The starting design is an 84-residue helical minibinder against a transglycosylase from Amycolatopsis. Its long first helix lays mostly hydrophobic side chains along the target's helices, its second covers a tryptophan-bearing loop, and a short third helix adds peripheral contacts.

Target sequence: MINLIPPEWADVETKAGRLDEVRPELLQSAADNFRGTAKRLDEHTTELNAATAPLRDGAWRGETADHFYGHVDELGDAGKKLRDRLGSAADELTSLQDQLTGLRTAVTGRVHAARTQMDKVSTDAVAAANKALAQQDMVDRGVLGATTPAKTPEAILTAAADQNAATAKAAGADVDEMLSQANDLINRSRQLIGQDPGGEFSGVKPIAAPVTQVRHRTSATSAVGGTRTVVTSGGPPTTRPPGDVEQWIEEAIKELQAAGVNVSEADIPAIWAIIEHESGGDPNAINLWDSNAAAGHPSKGLMQCIDSTFEAHKLPGHDNIYNPVDNIIAGVQYSIDRYGSIDNVPGLQSMAHGGAYQGY

Starting design: MSELIKDFKELIKILNEYLDILSDSDIELLKELIPLARRLLKIYEETPGEEEFQEKADEVFEEYLKRSGMTEEEIEKLFKKRKR

The two are predicted to dock like this:
Amino acid sequence: MINLIPPEWADVETKAGRLDEVRPELLQSAADNFRGTAKRLDEHTTELNAATAPLRDGAWRGETADHFYGHVDELGDAGKKLRDRLGSAADELTSLQDQLTGLRTAVTGRVHAARTQMDKVSTDAVAAANKALAQQDMVDRGVLGATTPAKTPEAILTAAADQNAATAKAAGADVDEMLSQANDLINRSRQLIGQDPGGEFSGVKPIAAPVTQVRHRTSATSAVGGTRTVVTSGGPPTTRPPGDVEQWIEEAIKELQAAGVNVSEADIPAIWAIIEHESGGDPNAINLWDSNAAAGHPSKGLMQCIDSTFEAHKLPGHDNIYNPVDNIIAGVQYSIDRYGSIDNVPGLQSMAHGGAYQGY
Amino acid sequence: MSELIKDFKELIKILNEYLDILSDSDIELLKELIPLARRLLKIYEETPGEEEFQEKADEVFEEYLKRSGMTEEEIEKLFKKRKR
């Protein structure tokens, strides 16, 4: 069987498949989450203002009351700003989702149309070449009235191969353009959404400093919400842990040592480097976007443990994946069990040899 | 070629950063003030004397500040040492 589909067609199909790796459902999920949160912020802000209004209308006065009202105003203003940013981000994501879905459909249709055309050209050319072959055979045998075919079988097949090569090349160029359009749309959305300042709500100074669950620190199972740090993709982290992260590492090391695990204060820089790259020092971090999350196993906490890893490597009494000490305990034990020591973590080995962090 | 996947992953990273901003603890701080405001209003309605209400309201807010983790020193500074 003569195959007139050019070998380059596989490259076109491979490029077209790259849009299948762009998952618009993640954008819809994020947009829905942002809209739901914006609605909750608006409802709570409205409810707070309604509850406070009679107090402001003269019921509670004085310097103490003014501090309370000031705090209410600051939180309300930050909530409105966050609501507006979430709404804008959700609208942008919805638009991007629609456009990427349209491009995926367009790429699929373009590839299918080109393949259908090439198959038709191939089938017709083989039939025509066979007919020309039979016609030439009659001439060679001296059949009365036989005429030489207008084109040789080779010329028919060569023309079809050339036509199919042109069809595949044109389809490849069209796919390249649609992939470029998808990339441009993603980059425009990334810039628009990334320009909004993050953390303004958490940057509102409450009357008290943002108090983590400090009263739970003496319990090894309590979550301690330290400083909320947003790690941007644009800058290298500083080398110093934020806030209480060093304390959490030290406490985790003490608990691990008491359990017989070979870890010491010499390991603090390595543990800190993992934490910085995995969560940016945020004990409440969750990754909803990677293949673990798509499989229903989001990475959580300072060292980005999944639930099964945490359960397999926690120490007794350290049962809270969002507790900073408990999370470090499990992550360090996993690292030692898997790699023999914390220094052997692949991401740390890569950085020690001048490469980028590759995770653990 | 791989730029499309890389750039999509960078967008997802930015969205994760926004989800971190939406921490339930930050929303809980906003929600904690609603019952406090309602409690203060109830005390106002149940307390016929203005001076007695102001004292009760200050006490309720001070206890809220303590539960929120404000130190005794910070609270004293905020209230200007009401002792005479």

All structures and effects on binding described here come from prediction, not laboratory measurement. Changes are always in the binder, and the residues they contact are the target's.

## Variant 1: positions 8 and 53

Changing phenylalanine 8 to leucine and phenylalanine 53 to tryptophan lowers predicted affinity. Phe8 rests against target Val22, Arg23, Leu27 and Ile186, whereas leucine reaches only Val22. Trp53 adds contact with Leu55 and a hydrogen bond to the Ala59 backbone, which apparently cannot make up for the emptier pocket.

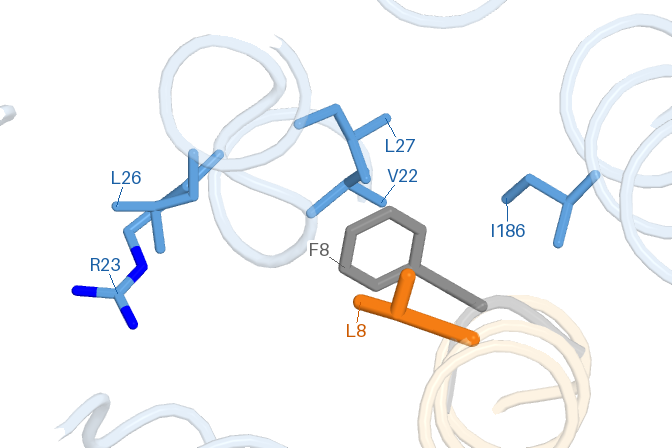
Phenylalanine 8 to leucine near target Val22, Leu27 and Ile186, with the old side chain gray, the new orange and the target blue. Here and below, any dashes link polar atoms that lie close in one sampled model; the text counts only contacts that most of the models share.

## Variant 2: positions 11 and 16

The variant with leucine 11 to glutamate and asparagine 16 to leucine should bind less tightly than the running best. Glu11 forms a salt bridge with target Arg190 but gives up leucine's packing against it and Ile186, while Leu16 gains Ala30. Placing a charge on the helix's hydrophobic face is a plausible cost.

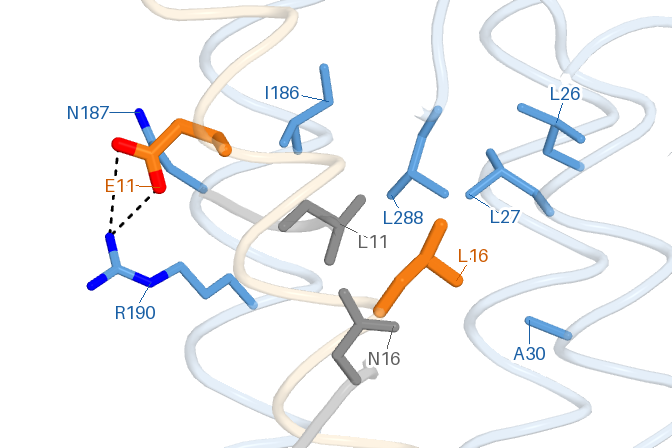
Leucine 11 to glutamate and asparagine 16 to leucine, with target Ala30, Ile186 and Arg190.

## Variant 3: positions 22 and 40

With leucine 22 to tyrosine and leucine 40 to isoleucine, the binder's predicted hold tightens. Tyr22 keeps target Leu82 and Leu86 but loses Thr37, and Ile40 still meets Leu55 and Trp60. The binder shifts, bringing its Leu41 onto Leu55, though the contacts offer no clear explanation. Both changes carry forward.

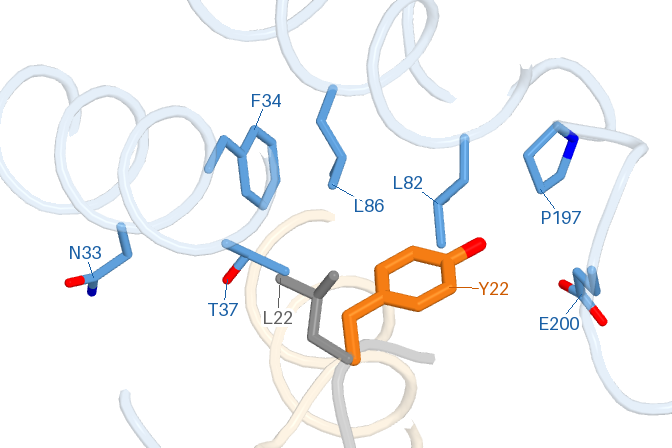
Leucine 22 to tyrosine, with target Thr37, Leu82 and Leu86.

## Variant 4: positions 5 and 57

After changing isoleucine 5 to aspartate and alanine 57 to leucine, the complex is expected to form less readily. Asp5 puts a negative charge beside target Glu21, where isoleucine was neutral. Leu57 still touches Trp60, but binder Gln54 and Asp58 lose hydrogen bonds to that loop. Repulsion, crowding or both could be responsible.

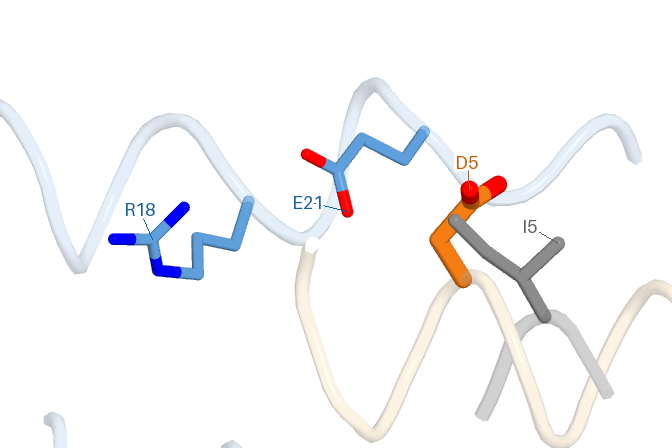
Isoleucine 5 to aspartate, with target Arg18 and Glu21.

## Variant 5: positions 7 and 68

The variant with aspartate 7 to threonine and serine 68 to glutamine looks neither better nor worse than the running best in the prediction. Thr7 loses the salt bridge to target Arg190 and the hydrogen bond to Asn187, but packs against Asn183 and Ile186, perhaps an even trade. Position 68 goes from grazing the target to no lasting contact.

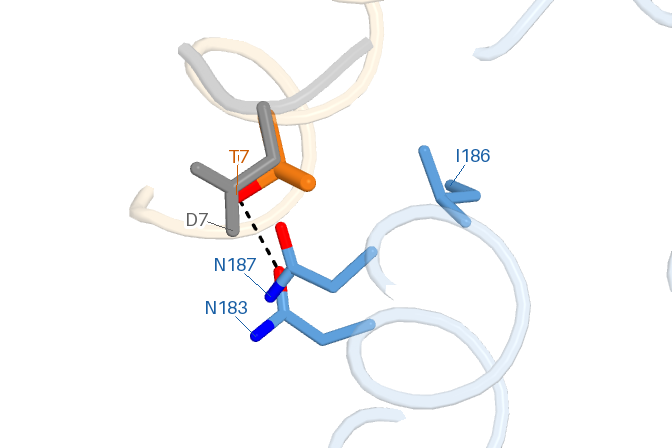
Aspartate 7 to threonine near target Asn183, Ile186 and Asn187, with the old binder laid onto the new pose.

## Variant 6: positions 8 and 57

Changing phenylalanine 8 to leucine and alanine 57 to tryptophan makes predicted affinity fall sharply. No reliable placement emerges, so the new contacts are unknown. Leucine may underfill the pocket around target Val22, Leu26 and Leu27, while tryptophan may be too bulky where alanine sat against Trp60.

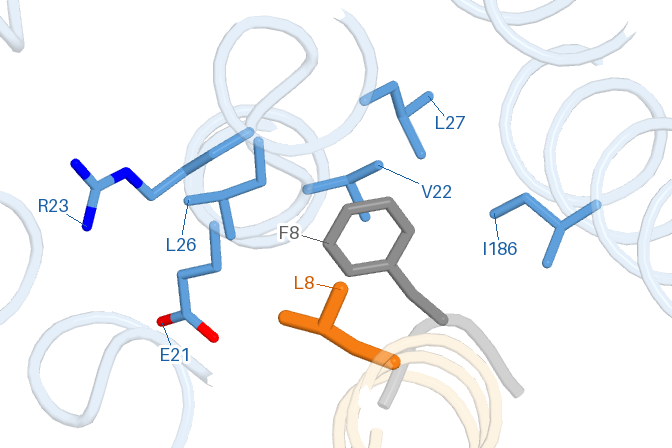
Phenylalanine 8 to leucine near target Val22, Leu26 and Leu27, with the variant laid onto the earlier design's pose.

## Variant 7: positions 8 and 37

The variant with phenylalanine 8 to lysine and alanine 37 to leucine should bind far less tightly than the running best. Again the binder cannot be placed with confidence. Lysine would bring a charge into the ring's largely hydrophobic pocket, and leucine may not fit where alanine meets target Ala51.

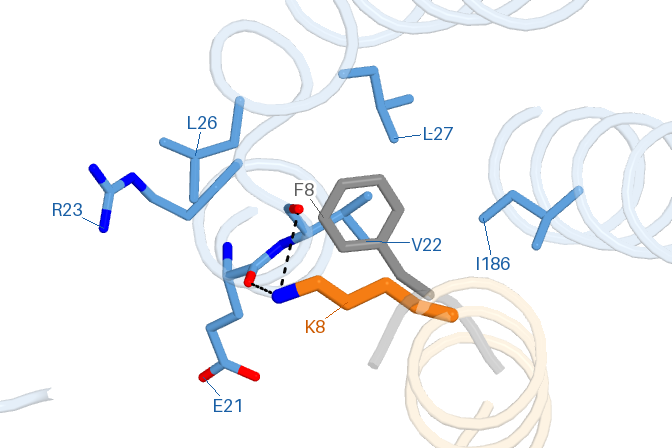
Phenylalanine 8 to lysine, with target Val22, Leu26, Leu27 and Ile186.

## Variant 8: positions 8 and 38

With phenylalanine 8 to isoleucine and arginine 38 to glutamate, the modelled hold loosens greatly. Of the ring's partners, Ile8 retains only target Val22, so being hydrophobic seems insufficient here. Glu38 replaces a salt bridge to Glu47 with a pairing of like charges, and the binder shifts.

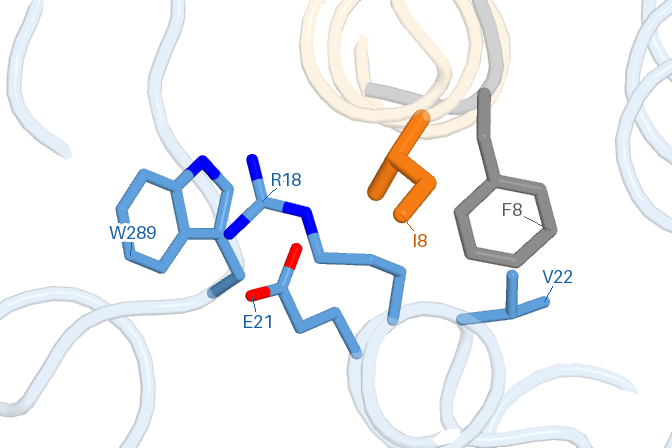
Phenylalanine 8 to isoleucine near target Glu21 and Val22, with the old binder laid onto the new pose.

## Variant 9: positions 15 and 61

After changing leucine 15 to threonine and phenylalanine 61 to tyrosine, the complex is predicted to form more readily. Thr15 keeps target Phe34 but loses Ala30, Leu93 and Ile193. Tyr61 preserves the ring's packing against Trp60, Thr64, His67 and Phe68, and adds a hydrogen bond to His67. That bond may help, as may the binder's resettling. Both changes carry forward.

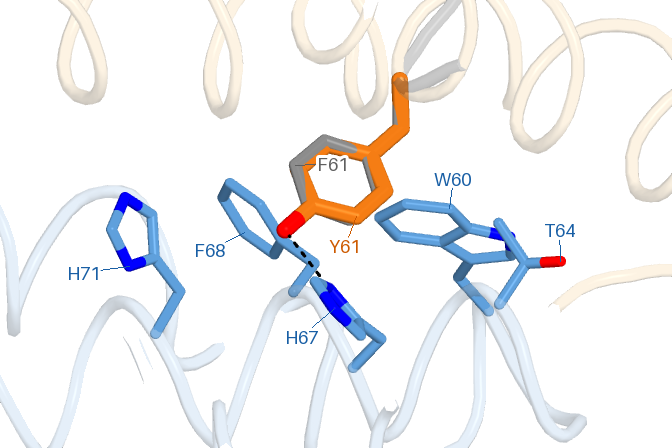
Phenylalanine 61 to tyrosine near target Trp60, His67 and Phe68, with the old binder laid onto the new pose.

## Variant 10: positions 62 and 78

The variant with glutamate 62 to glutamine and leucine 78 to glutamine looks level with the running best in predicted binding. Gln62 turns a glancing contact with target Thr64 into a hydrogen bond, while Gln78 only brushes His67, against which leucine packed. These small effects may cancel.

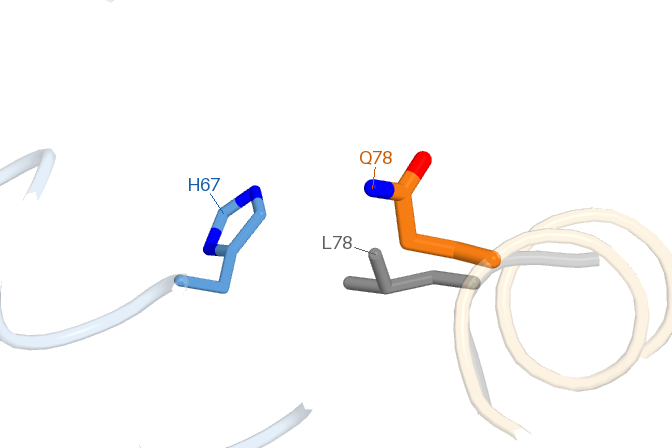
Leucine 78 to glutamine near target His67, with the old binder laid onto the new pose.

## Variant 11: positions 3 and 33

Changing glutamate 3 to glutamine and leucine 33 to phenylalanine leaves predicted affinity steady. Either residue at position 3 merely skims target Asn183. Phe33 keeps Leu48, His71, Val72 and Leu75 and adds Phe68, suggesting that this patch has room for a ring but is adequately filled by leucine.

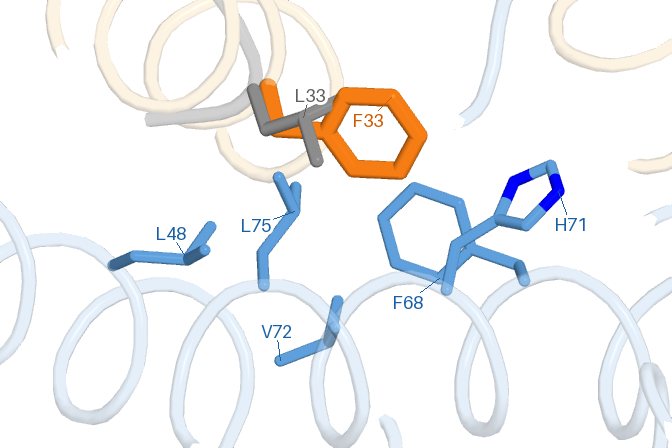
Leucine 33 to phenylalanine, with target Leu48, Phe68, His71, Val72 and Leu75.

## Variant 12: positions 22 and 38

The variant with tyrosine 22 to glutamate and arginine 38 to glutamate should bind about as well as the running best. Glu22 touches target Leu82 as tyrosine did, and Glu38 again trades its salt bridge for a like charge near Glu47. That this is tolerated points toward position 8 as the main problem in variant 8, although the backgrounds differ.

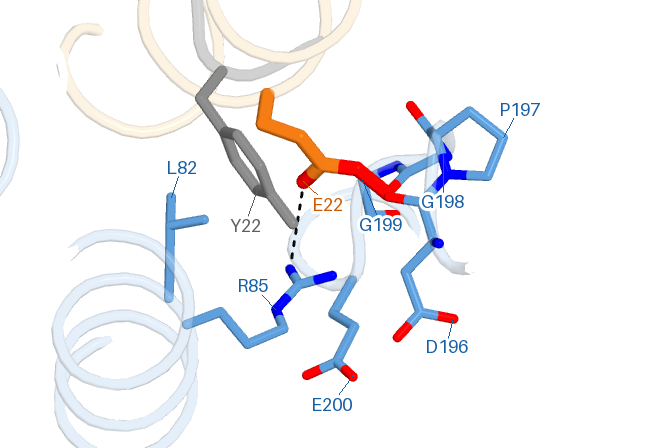
Tyrosine 22 to glutamate, with target Leu82, Arg85 and Pro197.

## Variant 13: positions 3 and 4

With glutamate 3 to arginine and leucine 4 to valine, the computed hold is essentially unchanged. Arg3 lies more fully against target Asn183. The shorter Val4 loses Leu19 and Val22 but keeps Ala182 and its backbone hydrogen bond to Asn183, so this end of the helix appears forgiving.

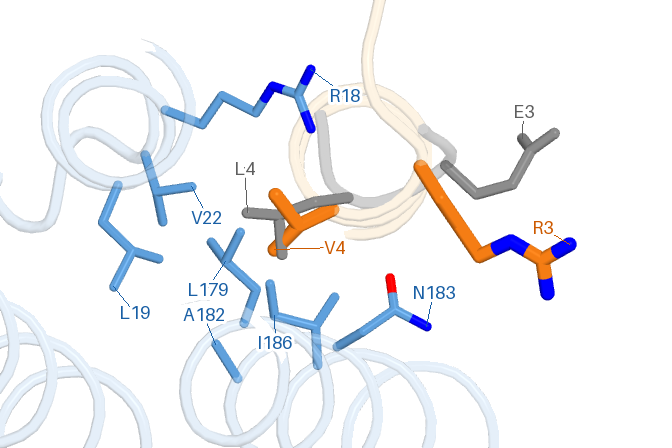
Leucine 4 to valine and glutamate 3 to arginine, with target Leu19, Val22, Ala182 and Asn183.

## Variant 14: positions 53 and 80

After changing phenylalanine 53 to tyrosine and lysine 80 to tyrosine, the complex is expected to form about as readily. Tyr53 gains a hydrogen bond to the backbone of target Ala59 but loses Trp60, possibly a balanced exchange. Position 80 has no persistent contact before or after.

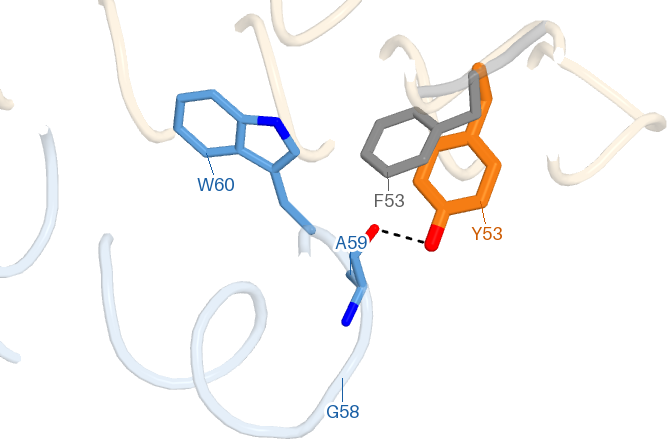
Phenylalanine 53 to tyrosine near target Ala59 and Trp60, with the old binder laid onto the new pose.

## Variant 15: positions 20 and 23

The variant with aspartate 20 to glutamine and serine 23 to alanine looks like a better binder than the running best in the prediction. Neither old residue holds a contact, nor does Gln20, and Ala23 only grazes target Thr37, Leu82 and Leu86. Nearby, binder Thr15 gains Leu93 and Ile193, and Leu19 gains Thr37, while Tyr22 leaves Leu82. Both new residues favor helices, so the benefit may be indirect. Both carry forward.

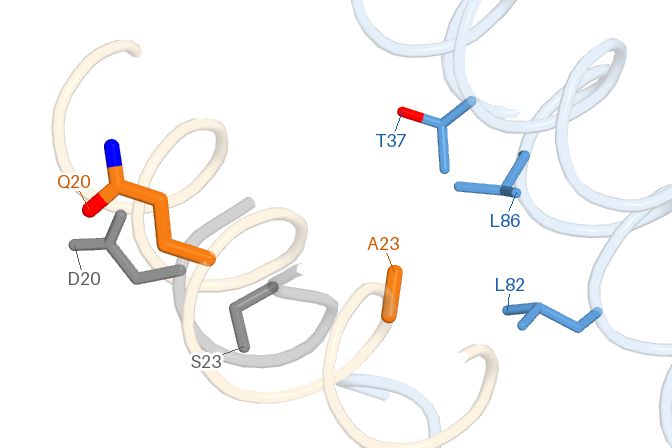
Aspartate 20 to glutamine and serine 23 to alanine, with target Thr37, Leu82 and Leu86.

## The overall best

Variant 15 is the overall best, with a confidently modelled interface and far better predicted binding than the start. It differs by Thr15, Gln20, Tyr22, Ala23, Ile40 and Tyr61. Tyr22 now lies against target Pro197, Val214 and Arg215.

Final design: MSELIKDFKELIKITNEYLQIYADSDIELLKELIPLARRILKIYEETPGEEEFQEKADEVYEEYLKRSGMTEEEIEKLFKKRKR

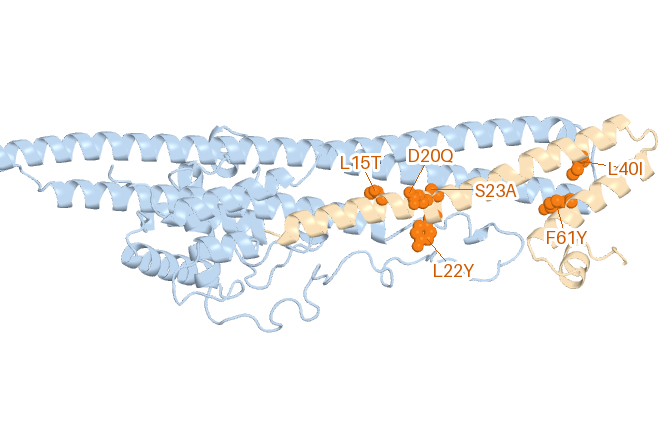
The final complex, with the target pale blue, the binder pale orange and side chains that differ from the start as orange spheres.

## What this target wants

The predictions favor a continuous, mostly hydrophobic face on the binder's first helix. It includes phenylalanine at position 8, against target Val22, Leu26, Leu27 and Ile186, leucine at 11, and leucine or phenylalanine at 33. Around target Trp60, they favor isoleucine at 40, phenylalanine or tyrosine at 53, and tyrosine at 61, which also hydrogen-bonds to His67. Helix-friendly residues suit positions 20 and 23, while 3, 4, 7, 22 and 38 appear tolerant.

The predictions argue most consistently against replacing Phe8 with aliphatic or charged residues. Acids at 5 or 11 and bulk in place of Ala37 or Ala57 also appear only in variants predicted to bind worse. Because every change came paired with another, these individual preferences remain inferences.